Student: The target is the Coat F domain-containing protein from Eubacteriales.

Target sequence: MQEQAMVTDALNSINNGIKSLSDMITQTDNQELRQTLQQMRNQSETCQYELYTIAKSKNYYQPAKQVSQQEIADVKNTINSIVSQ

Starting binder: MTREELLGVARHLADFMDKTAELAAGVAASSEPNRRIYRLLVREYRIYRRLYDAFSEAARRAS

The predicted pose of the binder on its target:
């Protein structure tokens, strides 16, 4: 398996795992289980960011496009318009 | 990736396997097991094991 394919597969799988852990967290009222699931989600996010950083440095994985200052201003203007209504 | 980077990811995955297995066993042993949470944990375990095998193998081949 080429490294890019392996790293991309791992990132997608870990991202989906974070979603599954969040789903499990919302479905349990056992506090010990909930806390353990939350800790595992946090550790998964740490691993995801570590692997993402490596993948970005090697151009293996391209998540959301970085936004410009104009795009940020446009969002702020939209929000302000809604609030003024 | 370097051998060290690959082994670092593999260590995370091994820890995830241990934690998902422990949690799944705990859910299965409870007086009213949540079958959906159990199935999700087993699925996550299988995914982490597959990834662990891949990163461990890649680390063995890295020089």
């Amino acid at each position: 398996m080429q490294e890019q394919a392996m790293v991309t597969d791992a990132l997608n799988s870990i991202n989906n795992g974070i979603k599954s852990l969040s789903d499990m967290i919302t479905q349990t009222d056992n506090q010990e289980l909930r806390q353990t699931l939350q800790q595992m989600r946090n550790q998964s996010e740490t691993c995801q960011y570590e692997l993402y950083t490596i993948a970005k440095s090697k151009n293996y994985y391209q998540p959301a496009k970085q936004v410009s200052q104009q795009e940020i201003a446009d969002v702020k203007n939209t929000i302000n318009s809604i609030v003024s209504q | 990736m370097t051998r060290e980077e690959l082994l670092g990811v593999a260590r995370h995955l091994a820890d995830f396997m241990d934690k998902t297995a422990e949690l799944a066993a705990g859910v299965a042993a409870s007086s009213e097991p949540n079958r959906r949470i159990y199935r999700l944990l087993v699925r996550e375990y299988r995914i982490y094991r597959r990834l662990y095998d891949a990163f461990s193998e890649a680390a063995r081949r890295a020089s």

Tutor: The structures and outcomes we discuss are computed predictions, plausible but unverified by measurement.

Student: Does the binder mutation Arg50Thr favour binding or disfavour it?

Tutor: It is predicted to disfavour it. Arg50, on the binder's second helix, forms a salt bridge with target Asp9. Threonine is short and uncharged, so it probably forfeits that attraction, though this candidate cannot be placed reliably on the target. The starting design stays.

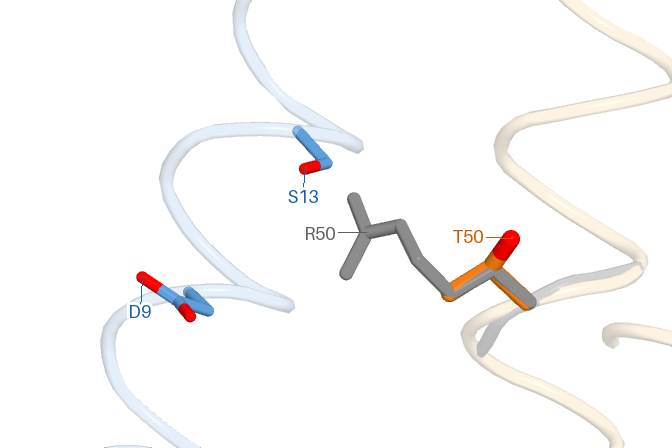
Arg50Thr near target Asp9 and Ser13, with the old side chain gray, the new one orange and target residues blue. In every panel, a dashed line is a polar contact in that particular model; only those that persist from model to model count as bonds in the text.

Student: Is His12Phe worth pursuing for binding?

Tutor: Yes, it is expected to bind better, and becomes the best design so far. On the first helix, His12 touches target Cys47 and hydrogen-bonds to Glu50. Phenylalanine gives up that bond but lies against target Gln43, Ser44 and Cys47, and the broader packing may explain the gain. Binder Phe16 leaves those residues and meets target Leu21, while binder Leu23 gains target Leu33 and Leu37.

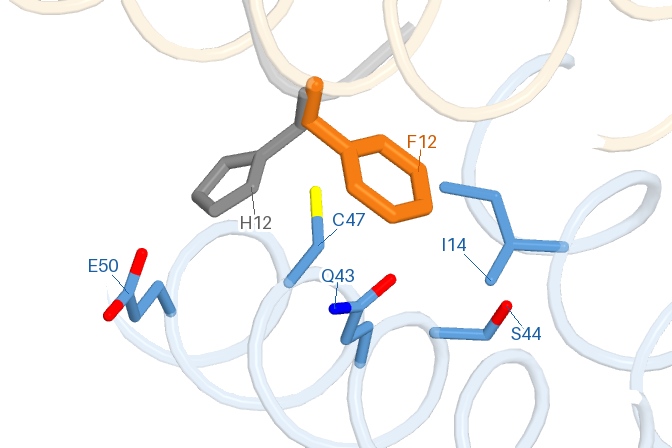
His12Phe beside target Ile14, Gln43, Ser44, Cys47 and Glu50.

Student: Does Arg36Leu with Phe55Glu reduce binding to the target?

Tutor: Yes, predicted binding falls sharply. On the second helix, Arg36 makes a salt bridge to target Asp23 and a hydrogen bond to Gln27, while binder Phe55 covers target Met6 and Ala10. Leucine cannot make those polar links, and glutamate would bring charge to a nonpolar patch. Either could hurt, but no dependable complex emerges.

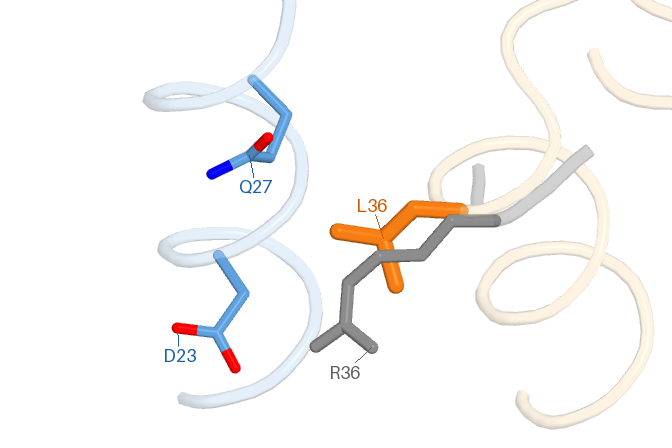
Arg36Leu with target Asp23 and Gln27.

Student: In your opinion, does Phe12Asp push affinity up or down?

Tutor: Far down, in the prediction. The binder's ring rests against target Gln43, Ser44 and Cys47. Aspartate's placement is uncertain, but a small, charged group that is costly to bury seems a poor substitute.

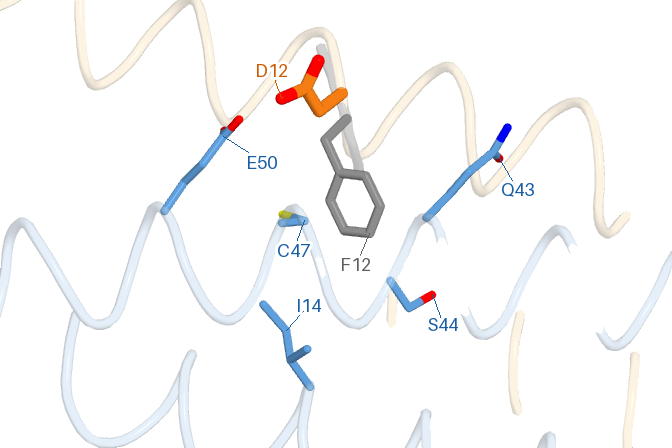
Phe12Asp among target Ile14, Gln43, Ser44, Cys47 and Glu50.

Student: Does Ile37Met help binding or hinder it?

Tutor: It is predicted to help greatly, making this the best design so far. Ile37, on the second helix, touches target Met24 and Gln27; methionine keeps Met24 and trades Gln27 for Leu33. Its flexible, unbranched chain may fit that hydrophobic surface better. Binder Phe12 also gains target Ile14, while binder Glu44 loses packing against target Ser20 but still hydrogen-bonds to it.

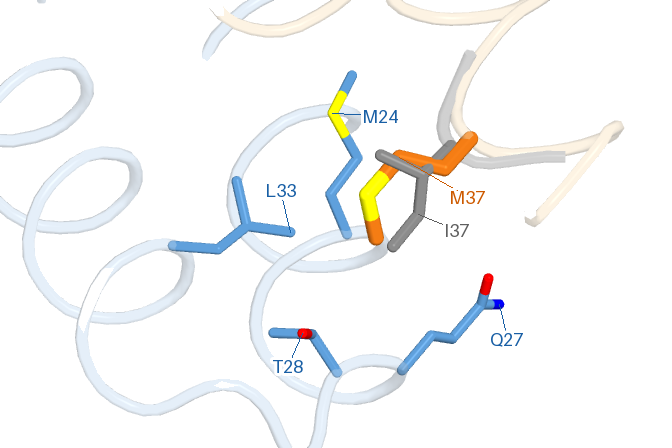
Ile37Met near target Met24, Gln27, Thr28 and Leu33.

Student: Is the Phe12Leu candidate worth taking further?

Tutor: No, it is expected to bind much worse. Binder Phe12 now spans target Ile14, Gln43, Ser44 and Cys47, and with leucine the binder finds no convincing position. Hydrophobicity alone appears insufficient; the ring's size and flatness probably matter.

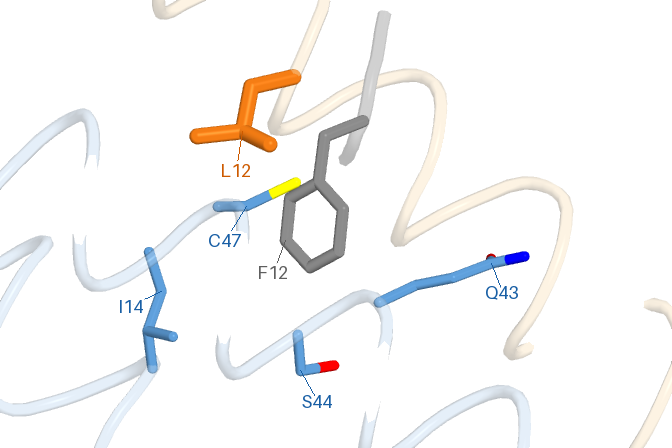
Phe12Leu with target Ile14, Gln43, Ser44 and Cys47.

Student: Does Lys19Leu weaken binding?

Tutor: Yes, the predicted loss is large. Lys19, on the first helix, lies against target Met40 and hydrogen-bonds to Gln43. Leucine keeps only the Met40 contact, and binder Phe12 loses target Ile14. Lysine may suit this spot because it combines a nonpolar stem with a polar tip.

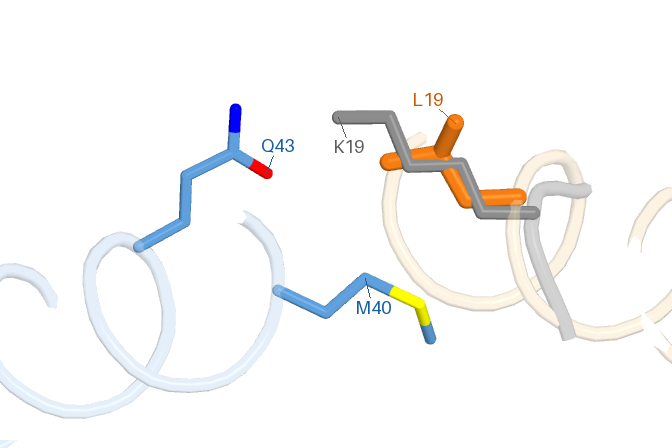
Lys19Leu beside target Met40 and Gln43.

Student: Which way do you expect Glu44Ile to move affinity?

Tutor: I expect a steep drop. Glu44, on the second helix, hydrogen-bonds to target Ser20, which isoleucine's side chain cannot do. That is a plausible cause, although the new contacts are too uncertain to describe.

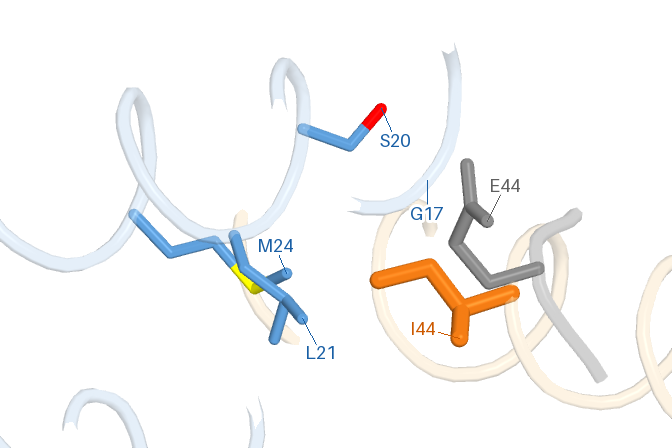
Glu44Ile near target Gly17, Ser20, Leu21 and Met24.

Student: Do Leu13Phe and Phe16Gln together favour binding or disfavour it?

Tutor: They favour it in the prediction, and both enter the best design so far. On the first helix, Leu13 has no lasting target contact, whereas Phe13 reaches target Ala10 and Ile14. Binder Phe16 touches target Leu21 and Met40; Gln16 leaves Leu21, stays against Met40 and hydrogen-bonds to its backbone and to target Ser44.

These gains apparently outweigh losing the bond from binder Lys19 to target Gln43, and the contacts of binder Leu23 and Met37 with target Met40 and Leu33, respectively. Neither mutation can be credited alone.

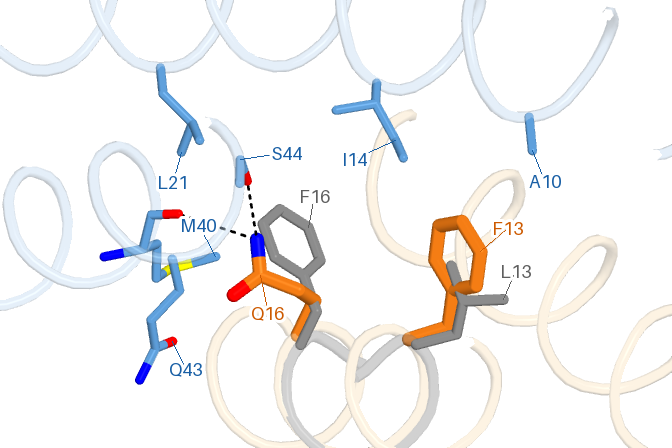
Leu13Phe and Phe16Gln with target Ala10, Ile14, Leu21, Met40, Gln43 and Ser44.

Student: Is Arg36His worth pursuing?

Tutor: Not for binding, which is predicted to be about the same, so arginine stays. Histidine only grazes target Asp23 and Gln27, where arginine makes a salt bridge and a hydrogen bond. Those links may add little, perhaps because water competes for them.

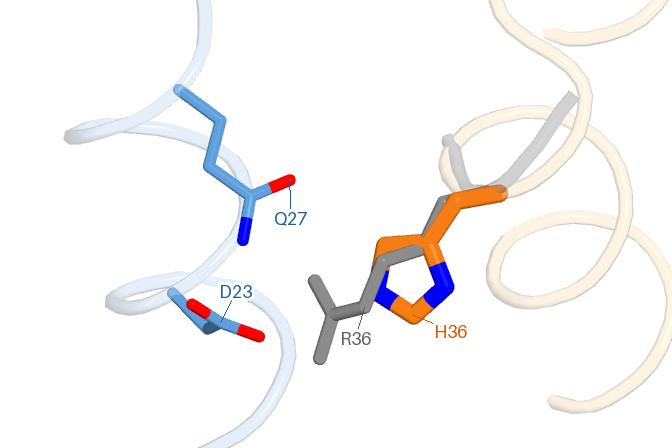
Arg36His beside target Asp23 and Gln27.

Student: Does Phe55Ala reduce binding?

Tutor: Yes, modelled binding drops greatly. Binder Phe55 covers target Met6, Val7 and Ala10, while alanine holds no steady contact. Binder Ala54 and Ala58 also lose target Met6, although binder Leu51 gains target Asp9. The ring seems to anchor this end of the second helix.

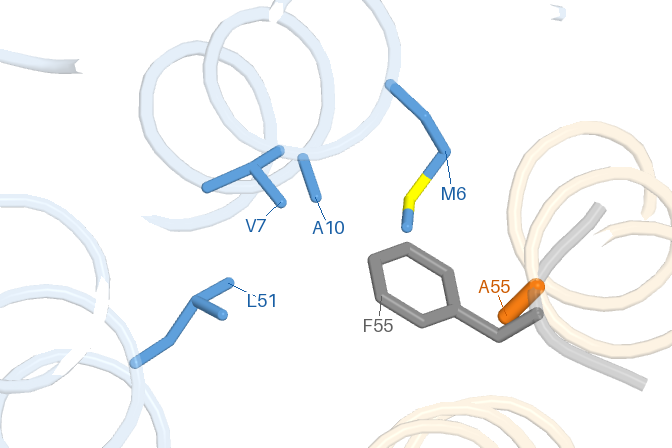
Phe55Ala near target Met6, Val7, Ala10 and Leu51.

Student: Would you say Arg36His with Ala54Glu pushes affinity up or down?

Tutor: Neither, by the prediction, and the pair is not kept. Here His36 hydrogen-bonds to target Asp23 and Gln27, without arginine's salt bridge. Glu54, on the second helix, retains alanine's contact with target Met6 but sits near the like charge of Asp9. Binder Met37 gains target Thr28 and Leu33, and binder Phe55 loses target Val7. The gains and costs may cancel.

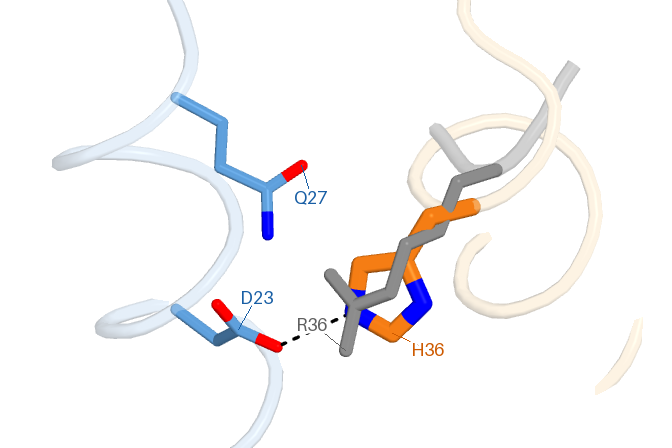
Arg36His, from this pair, with target Asp23 and Gln27.

Student: Is Leu41Tyr favourable or unfavourable for binding?

Tutor: Strongly unfavourable, as computed. Both side chains touch target Met24 from the second helix, so that contact doesn't explain it. Binder Leu23 loses target Leu37 and binder Phe55 loses target Val7, though binder Lys19 regains its bond to target Gln43. Tyrosine's bulk may disturb how the helices sit.

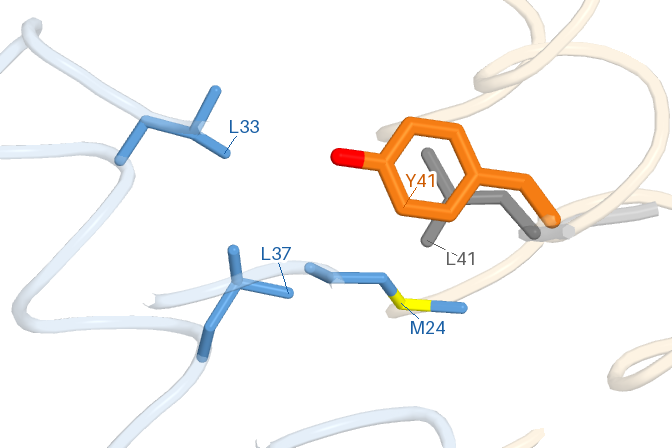
Leu41Tyr among target Met24, Leu33 and Leu37.

Student: Does Glu44Tyr merit pursuing?

Tutor: No, it is predicted to bind worse. Tyrosine keeps the hydrogen bond to target Ser20, adds one to the backbone of Asn16, and lies across Asn16, Gly17 and Ser20. Despite further gains elsewhere, binder Arg36 and Met37 both lose target Gln27, possibly the price of accommodating the ring. More contacts need not mean a better fit.

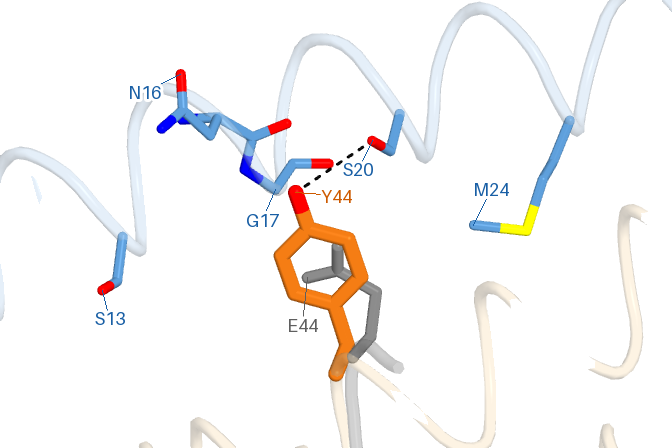
Glu44Tyr with target Ser13, Asn16, Gly17, Ser20 and Met24.

Student: Does Glu44Asp reduce binding?

Tutor: No, predicted binding holds, though glutamate stays in the design. Aspartate preserves the hydrogen bond to target Ser20 while some contacts shift elsewhere. Taken with isoleucine and tyrosine, this suggests the position suits a modestly sized acidic side chain.

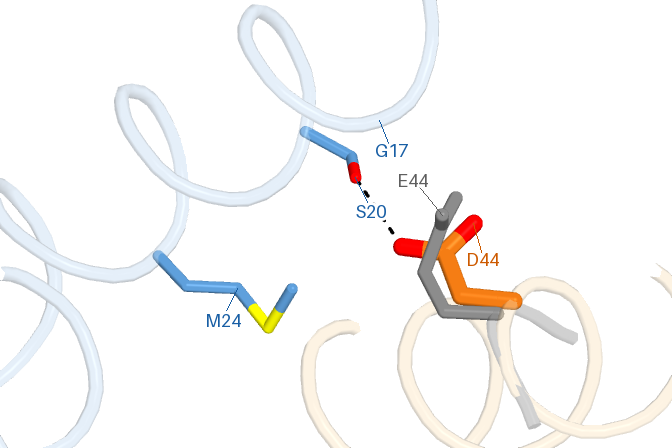
Glu44Asp near target Gly17, Ser20 and Met24.

Student: In your view, does Leu41Ile raise or lower affinity?

Tutor: Neither, it seems from the prediction, so leucine remains. Isoleucine likewise touches target Met24, with shifts nearby such as binder Met37 trading target Gln27 for Thr28. Unlike tyrosine, it matches leucine's size and nonpolar character, which probably explains the tolerance.

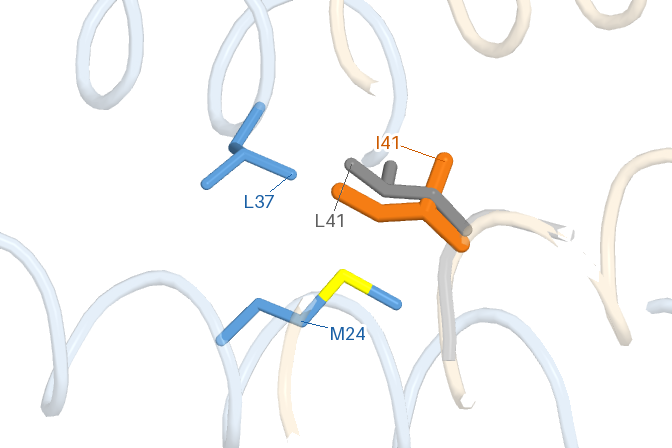
Leu41Ile beside target Met24 and Leu37.

Student: Does Leu40Tyr with Phe55Ile favour binding or disfavour it?

Tutor: It is predicted to disfavour it heavily. On the second helix, Tyr40 keeps leucine's contact with target Met24 and adds packing and a hydrogen bond to Asp23. Binder Ile55 retains target Met6 but loses Val7 and Ala10. Binder Arg36 and Ala54 also lose target Gln27 and Met6, respectively. Phe55Ala makes the missing ring a suspect, but tyrosine could contribute.

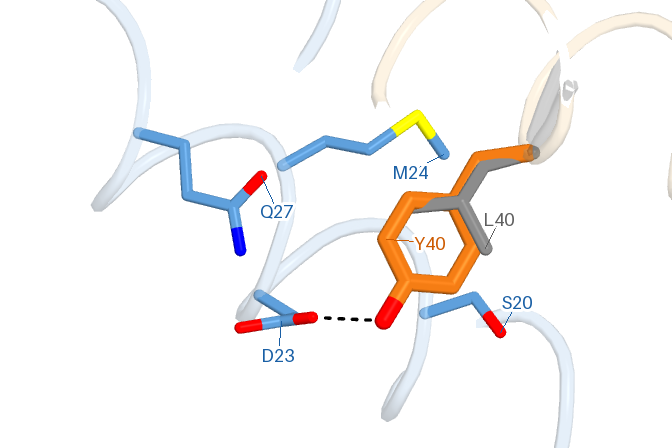
Leu40Tyr with target Ser20, Asp23, Met24 and Gln27.

Student: Is the candidate with Phe12Ser and Asp15Ser worth pursuing?

Tutor: No, its expected binding is far weaker, with no trustworthy arrangement on the target. It removes the ring lying against target Ile14, Gln43, Ser44 and Cys47, and a first-helix aspartate that merely brushes target Gln43. Losing the ring fits the other results at binder position 12, though Asp15Ser is not examined alone.

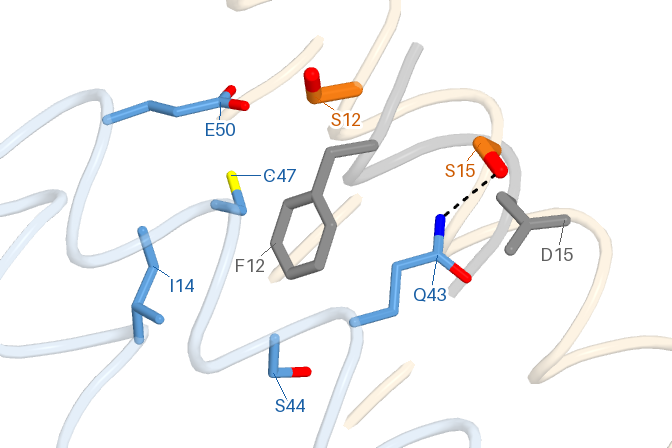
Phe12Ser and Asp15Ser near target Ile14, Gln43, Ser44, Cys47 and Glu50.

Student: Do Phe13Ser and Leu23Phe together reduce binding?

Tutor: Yes, by a large predicted margin. Ser13 loses the ring's hold on target Ala10 and Ile14, while binder Phe23 touches target Leu33, Thr36 and Leu37 just as leucine does. Elsewhere hydrogen bonds shift, and binder Gln16 and Phe55 lose packing against target Met40 and Val7, respectively. Lost packing at 13, crowding at 23, or both could be responsible.

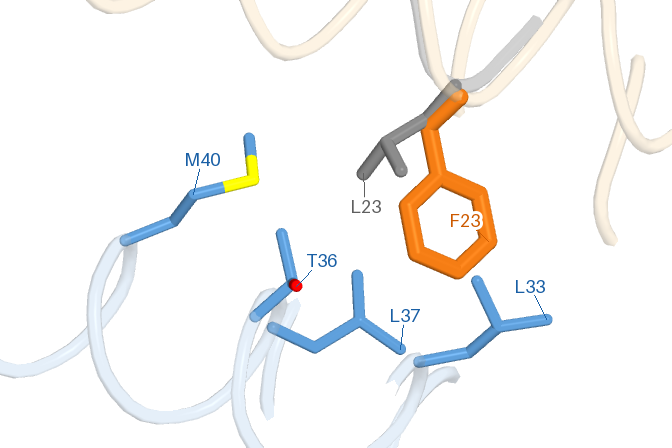
Leu23Phe among target Leu33, Thr36, Leu37 and Met40.

Student: Which design is best overall?

Tutor: The one carrying His12Phe, Leu13Phe, Phe16Gln and Ile37Met. It is predicted to bind far better than the start, with a confidently modelled interface.

Its sequence: MTREELLGVARFFADQMDKTAELAAGVAASSEPNRRMYRLLVREYRIYRRLYDAFSEAARRAS

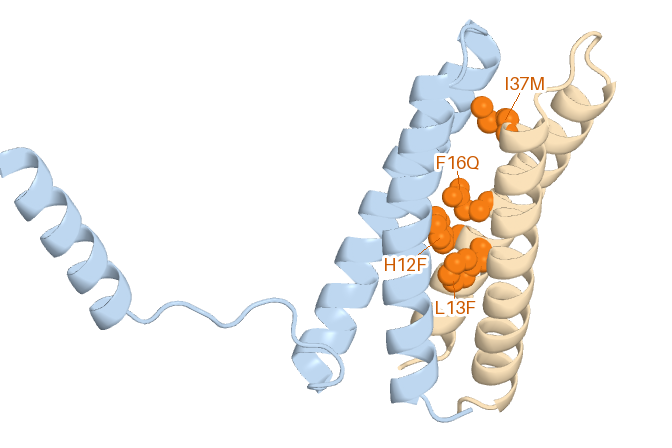
The final complex, with the target pale blue, the binder pale orange and the side chains that differ from the start as orange spheres.

Student: What does this target want from a binder?

Tutor: The predictions favour aromatic anchors on both binder helices: Phe12 against target Ile14, Gln43, Ser44 and Cys47, and Phe55 over target Met6, Val7 and Ala10. Around target Met24, they favour methionine at binder position 37 and leucine or isoleucine at 41. Binder Phe13 and Gln16 are supported as a pair, combining nonpolar packing with hydrogen bonds.

They also favour keeping certain charged binder residues: glutamate or aspartate at 44 for target Ser20, Lys19 beside target Met40, and Arg50 opposite target Asp9. Binder position 36 accepts arginine or histidine.

They argue against replacing the rings at binder positions 12 and 55 with smaller or charged groups, putting bulky tyrosine at 41 or 44, and making 19 or 44 purely hydrophobic.